Client: What surface of the target does this binder cover?

Consultant: A largely nonpolar patch of helices, loops and adjoining strands on D-alanyl-D-alanine carboxypeptidase/D-alanyl-D-alanine-endopeptidase from an unclassified Hyphomonas. All structures and outcomes here are computed, not measured.

Client: The target sequence, possibly a single domain, is MTPGSIVRFLTWTASQPWGEAFRATLPVGGRTGSLARRFRGTPLEGRLFAKTGTVQGVNALSGFMLAASGETLVFSVIANDRPSEAASVVPVMDKLLLDIAAAN

The 81-residue minibinder, our initial parent sequence, is QIILSAEEFDSKIKEVLKKEDDSDEAIVALMELFMKYAKKNGLIPDVDDYEDDGIKIIIFHLKLLIKDFILFLKRKKKKKN

Structure prediction before any mutation:
């Protein structure tokens, strides 16, 4: 099982009559919840709708983001913190998502 | 290929919300419905016990995504009361 399973689930929810309500429950980049201070001042501020998941050195972020094209992208990123670094992997994950959104 | 249609799934959600006035029981029932749907459609492994830590992390994260929506649905139901 991979992050692809989460992507498939999220894609399915988007096709449902309640799909917009589902997305509306998710934290908004640079705006609400656990993402209030992430993506602030970036192109994804207000354009990323995702849920964090953190357990024992693993950081996950999964949800939706509006690409530069205006297309909605479904994503799931799961990453371990680096053992040799005091800093979190979160900034690396966030940069990856910003790069993907800009390229699309 | 979806085993349950969107209309059938929506109907089952409403049925659980009607029968379960207790918020904890309703949350458990809806979570089980979402997990059953995911298993039947091959989105997650159809197994009773997850031994792989990677699978456990993915399932945990999936349940977090679902839980917030379940709570939203319950609050919407109570608002109509």
């Amino acid at each position: 099982m991979t992050p692809g399973s989460i992507v498939r689930f999220l894609t399915w929810t988007a096709s449902q009559p309640w799909g917009e309500a589902f997305r509306a429950t998710l934290p908004v980049g640079g705006r609400t919840g656990s993402l209030a201070r992430r993506f602030r001042g970036t192109p994804l501020e207000g354009r990323l709708f995702a849920k964090t998941g953190t357990v024992q050195g693993v950081n996950a972020l999964s949800g939706f983001m509006l690409a530069a094209s205006g297309e909605t992208l479904v994503f799931s990123v799961i990453a371990n913190d680096r053992p040799s670094e005091a800093a979190s992997v979160v900034p690396v994950m966030d940069k990856l998502l910003l790069d993907i959104a800009a390229a699309n | 290929q979806i085993i349950l249609s969107a209309e059938e799934f929506d109907s089952k959600i409403k049925e659980v919300l009607k029968k379960e006035d207790d918020s904890d029981e309703a949350i458990v029932a809806l979570m089980e419905l979402f997990m059953k749907y995911a298993k039947k459609n091959g989105l997650i492994p159809d197994v009773d016990d997850y031994e792989d830590d990677g699978i456990k992390i993915i399932i945990f994260h999936l349940k977090l995504l679902i839980k917030d929506f379940i709570l939203f649905l319950k609050r919407k139901k109570k608002k109509k009361n």

Does isoleucine in place of Phe34, with valine in place of Leu64, strengthen or weaken the complex?

Consultant: The prediction is that it weakens it, leaving no reliable pose. In the parent sequence, helix 2's Phe34 lies against target Phe9, Trp12 and Trp18, and helix 3's Leu64 against target Lys51. Both smaller side chains may fall short.

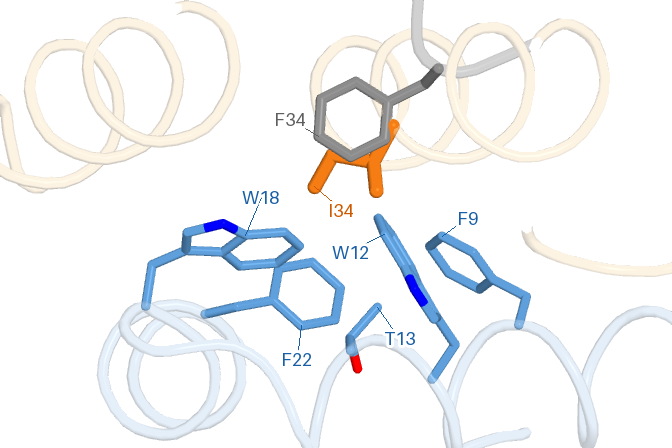
Isoleucine in place of Phe34 near target Phe9, Trp12 and Trp18, with the old side chain gray, the new orange and the target blue. The close-ups each come from a single predicted structure, whose polar contacts are dashed; the text follows the consensus of the predictions, so the two can differ.

Client: Is methionine in place of Ile44, with tryptophan in place of His61, a downgrade?

Consultant: Yes, a predicted downgrade, with uncertain docking. Loop residue Ile44 touches target Met1. Helix 3's His61 sits among target Ile6, Lys51, Thr52 and Ala60 and hydrogen-bonds to Ser62. Tryptophan may be too bulky there.

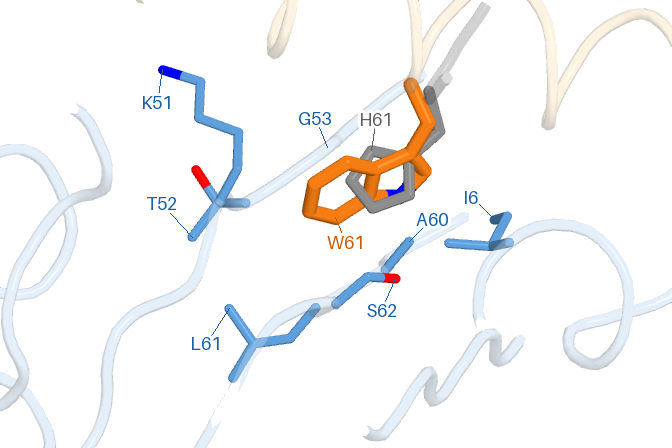
Tryptophan in place of His61 near target Ile6, Lys51 and Ser62.

Client: With isoleucine in place of Leu62, does the binder lose grip?

Consultant: Yes, its predicted grip loosens, and its placement becomes unclear. Leu62, in helix 3, rests on target Phe9. Isoleucine is equally nonpolar but branches earlier; the contacts don't explain the loss.

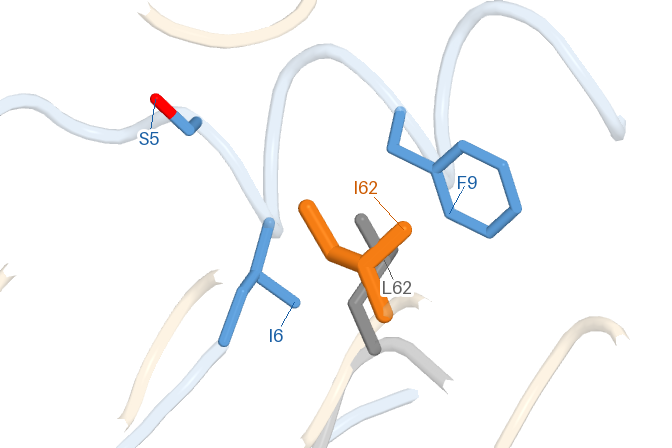
Isoleucine in place of Leu62 near target Ile6 and Phe9.

Client: How would you classify binding with aspartate in place of Phe9, serine in place of Asp10, glutamate in place of Tyr37 and valine in place of Ile57?

Consultant: Decreased, by prediction, with no dependable pose. Binder Phe9 and Tyr37 meet target Trp12, Phe9 also covers Trp18, and Asp10 only grazes Trp18. Ile57 touches target Val58. Charges probably substitute poorly for rings against tryptophan.

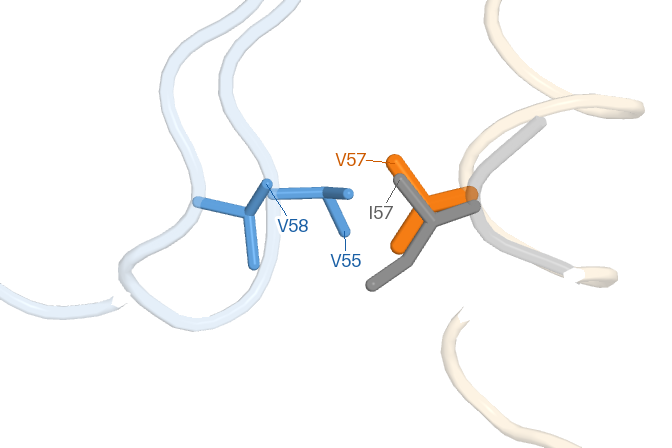
Valine in place of Ile57 near target Val55 and Val58.

Client: Is it a weaker binder with methionine in place of both Phe9 and Phe34, serine in place of His61 and glutamate in place of Asp68?

Consultant: Yes, predicted weaker, with no settled docking. Two rings facing the target's tryptophans go, and serine fills little of His61's space. Glutamate keeps the charge that pairs Asp68 with target Lys51, but lengthens its reach.

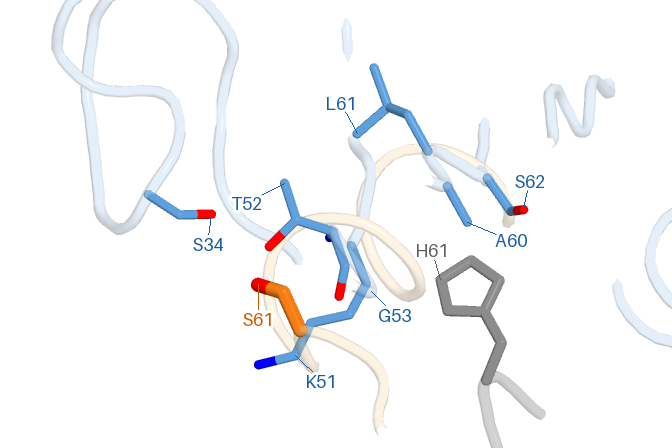
Serine in place of His61 near target Lys51, Thr52 and Ser62, overlaid on the parent pose.

Client: Is it a gain or a loss to put isoleucine in place of Phe9, methionine in place of Ile44, glutamate in place of Ile55 and leucine in place of Phe72?

Consultant: A predicted loss, without a trustworthy pose. Ile44 and Ile55 touch target Met1, and Phe72 covers target Ala21 and Thr25. Removing two rings or putting charge beside methionine could each contribute.

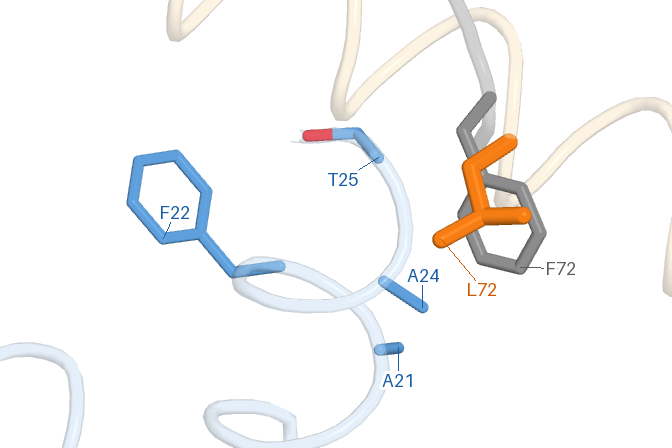
Leucine in place of Phe72 near target Ala21 and Thr25.

Client: Does glycine in place of Ala38 strengthen or weaken the complex?

Consultant: It is expected to weaken it, and the docking is doubtful. Ala38, in helix 2, has no lasting target contact, so contacts offer no explanation.

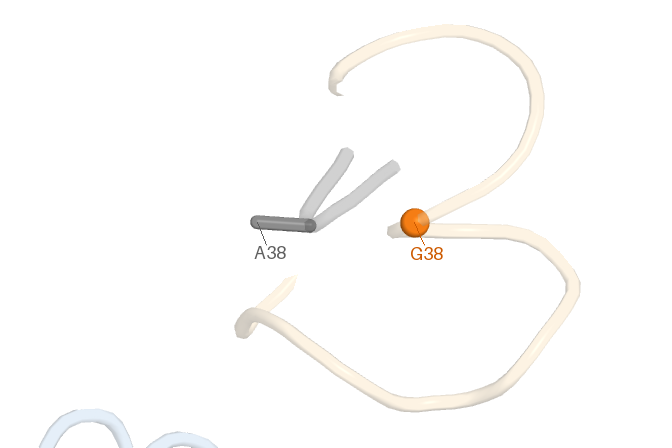
Glycine in place of Ala38, overlaid on the parent pose, with no target residue nearby.

Client: Should isoleucine in place of Phe34, with asparagine in place of Tyr37, count as a downgrade?

Consultant: Yes, a computed downgrade, with no convincing pose. Both helix 2 rings lie against target Trp12, and Tyr37 hydrogen-bonds to it. Shrinking both may leave that tryptophan poorly covered.

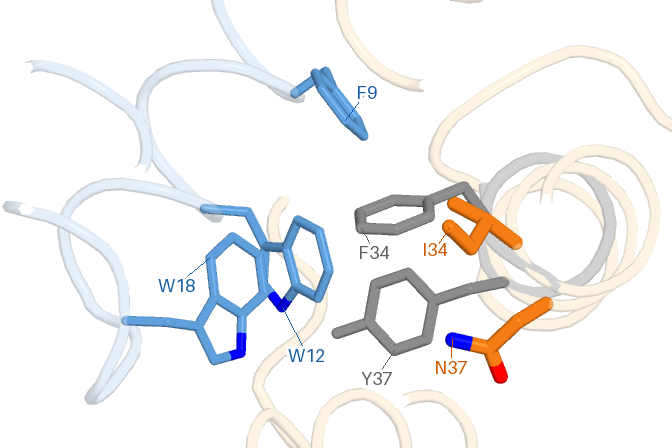
Isoleucine in place of Phe34 and asparagine in place of Tyr37 near target Phe9, Trp12 and Trp18, overlaid on the parent pose.

Client: Does it lose grip with proline in place of Ala6, glycine in place of Ala38, phenylalanine in place of Ile57 and isoleucine in place of Leu62?

Consultant: No, its predicted grip tightens, and this design becomes the parent sequence. Where Ile57 touched only target Val58, Phe57 also reaches Gly53, Val55, Ala60 and Ile78, a nonpolar patch suited to a broad ring. Pro6 meets target Pro17, and Ile62 adds target Ile6, although hydrogen bonds to target Trp12 and Ser5 disappear. Gly38 and Ile62 each fare worse alone, so Phe57 or Pro6 plausibly drives the gain, but neither is isolated.

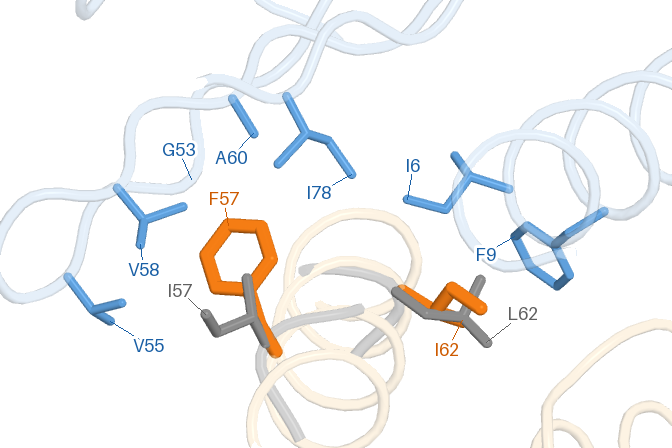
Phenylalanine in place of Ile57 and isoleucine in place of Leu62 near target Ile6, Phe9, Val55 and Ile78.

Client: How would you classify binding with serine in place of Pro6, histidine in place of Ile55, glutamine in place of Ile58 and leucine in place of Asp68?

Consultant: Sharply decreased in the prediction, with no reliable placement. Leucine cannot keep Asp68's salt bridge to target Lys51. Polar side chains also displace Pro6 from target Pro17 and Ile58 from target Thr2 and Ile6. Ile55 has no steady contact in this parent sequence.

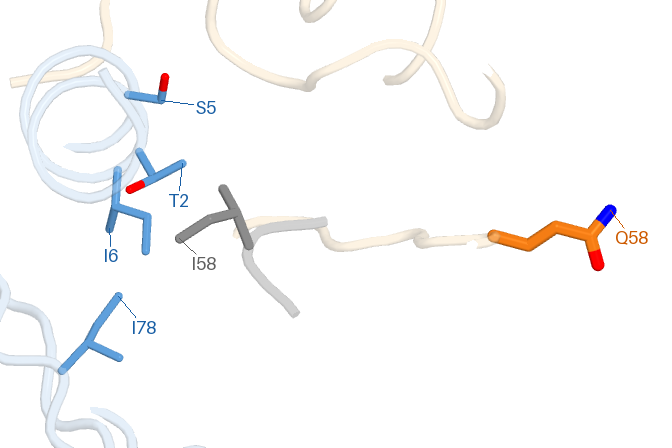
Glutamine in place of Ile58 near target Thr2 and Ile6, overlaid on the parent pose.

Client: Does asparagine in place of His61 make it a weaker binder?

Consultant: Yes, predicted far weaker, with the pose in doubt. His61 fits against target Ile6, Thr52, Ala60 and Ser62. Asparagine can also form hydrogen bonds, which suggests the ring's packing is what it lacks.

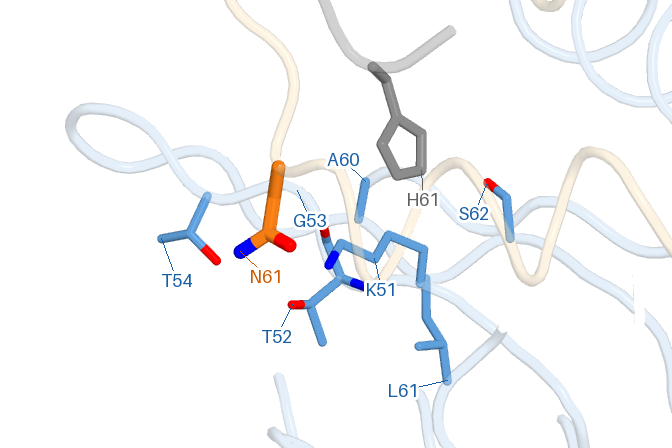
Asparagine in place of His61 near target Thr52, Ala60 and Ser62, overlaid on the parent pose.

Client: Is alanine in place of Leu43, with tyrosine in place of Phe72, a gain or a loss?

Consultant: A predicted gain, and both replacements carry forward. Loop position 43 still touches target Trp12, and position 72 still touches Thr25. Binder Pro45 and Ile55 pick up target Met1, while binder Phe9 and Phe34 leave Trp12. These shifts don't clearly explain the improvement.

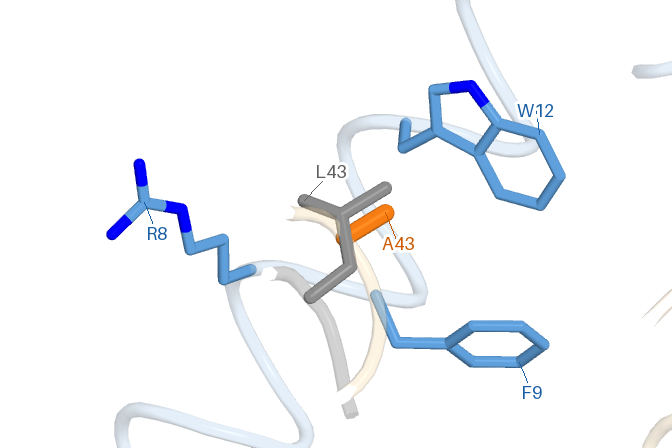
Alanine in place of Leu43 near target Arg8, Phe9 and Trp12.

Client: Does glutamine in place of Tyr37 strengthen or weaken the complex?

Consultant: It strengthens the modelled complex, giving a new parent sequence. Glutamine keeps the contact with target Trp12. Binder Phe9 regains Trp12 and Asp10 meets target Pro17 and Trp18, though Pro45 and Ile55 leave Met1. The slimmer side chain may let helix 1 settle closer.

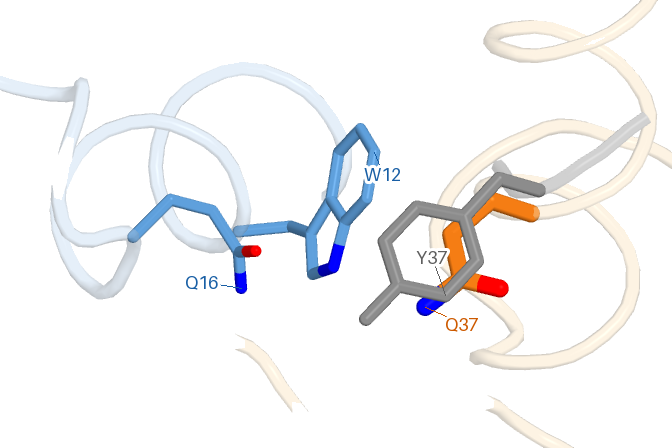
Glutamine in place of Tyr37 near target Trp12 and Gln16.

Client: Is histidine in place of Gln37, with methionine in place of Phe69, a downgrade?

Consultant: Yes, a large predicted downgrade. His37 still touches target Trp12. Met69 keeps target Trp18 and Phe22 but trades Ala21 for Thr25, while binder Phe9 loses Trp12 and Ile13 loses Trp18. A flexible chain may brace this aromatic cluster less well than a ring, though histidine could share the blame.

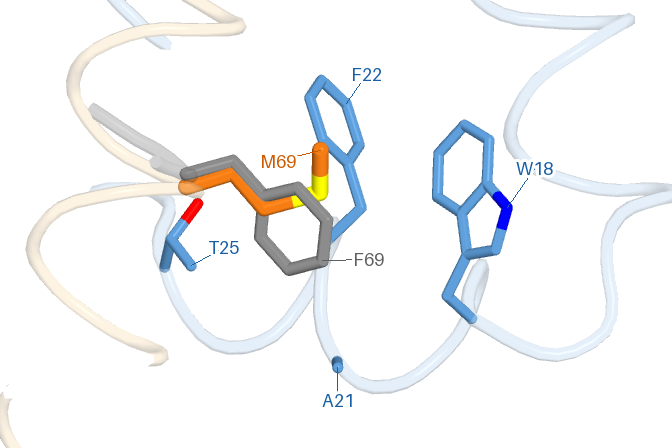
Methionine in place of Phe69 near target Trp18, Ala21, Phe22 and Thr25.

Client: With phenylalanine in place of His61 and leucine in place of Lys74, does it lose grip?

Consultant: No, its computed grip tightens, and both join the parent sequence. Phe61 gives up the hydrogen bond to target Ser62, yet keeps touching Ser62 and Ile6 and adds Lys51, Thr52 and Gly53. Position 74 has no steady target contact before or after, so fuller packing at 61 is the likelier, though unproven, cause.

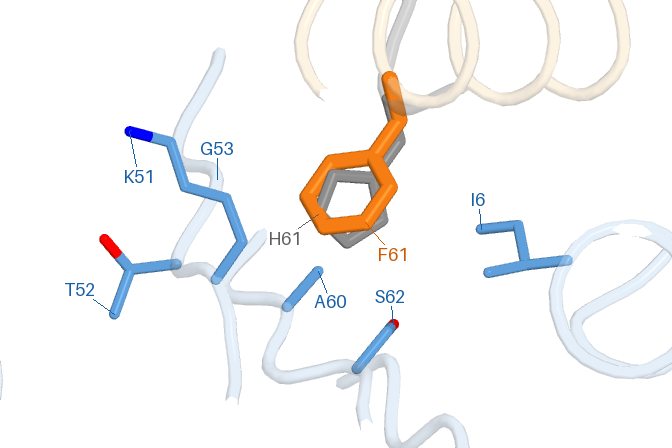
Phenylalanine in place of His61 near target Ile6, Lys51, Thr52, Gly53 and Ser62.

Client: How would you classify binding with phenylalanine in place of Ile13, valine in place of Ile44, tryptophan in place of Phe61 and tyrosine in place of Phe69?

Consultant: Greatly decreased, by prediction. Phe13 loses target Trp18, and Trp61 loses target Thr52 and Gly53. Val44 and Tyr69 keep their partners, but binder Ala43's backbone hydrogen bond to target Phe9 disappears. The larger rings may fit poorly.

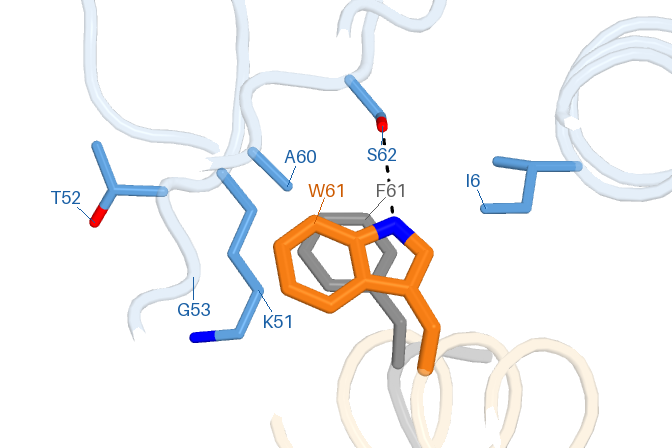
Tryptophan in place of Phe61 near target Ile6, Lys51, Thr52 and Ser62.

Client: Is it a weaker binder with valine in place of Pro6, phenylalanine in place of Asp10, alanine in place of Leu65 and threonine in place of Phe69?

Consultant: Yes, predicted much weaker, with no credible pose. Pro6 and Asp10 border target Pro17. Leu65 spans target Phe9, Phe22 and Lys51, and Phe69 covers Trp18, Ala21 and Phe22. Shrinking those two probably hollows out the interface.

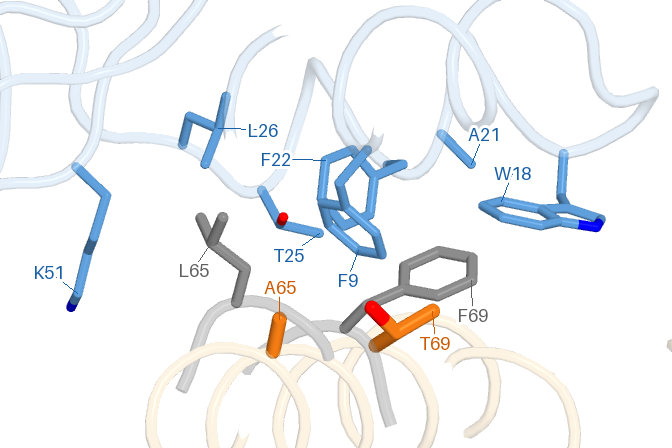
Alanine in place of Leu65 and threonine in place of Phe69 near target Phe9, Trp18 and Phe22, overlaid on the parent pose.

Client: Which design comes out best?

Consultant: The one that adds Phe61 and Leu74, predicted to bind far better than the start, with a confidently modelled interface. Its sequence is QIILSPEEFDSKIKEVLKKEDDSDEAIVALMELFMKQGKKNGAIPDVDDYEDDGIKFIIFFIKLLIKDFILYLLRKKKKKN

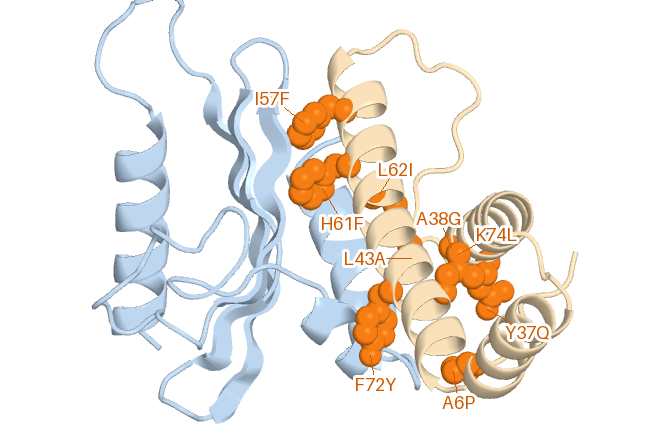
The final complex, with the target pale blue, the binder pale orange and replaced side chains as orange spheres.

Client: What does this target want from a binder?

Consultant: The predictions favor broad nonpolar packing, mostly from helix 3. Phenylalanine suits position 57, against target Val55, Ala60 and Ile78, and position 61, against Ile6 and the Lys51 to Gly53 strand. Binder Phe9, Ile13, Phe34, Ile62, Leu65 and Phe69 cover the target's aromatic cluster of Phe9, Trp12, Trp18 and Phe22. At the edges, they favor Asp68 paired with target Lys51, and Gln37 and Ala43 beside target Trp12.

They disfavor small polar residues or tryptophan at 61, smaller side chains at 9, 34, 65 and 69, and charge against the target's aromatic rings. Most of that evidence comes from combined replacements; only the advantages of glutamine over tyrosine at 37 and histidine over asparagine at 61 are isolated.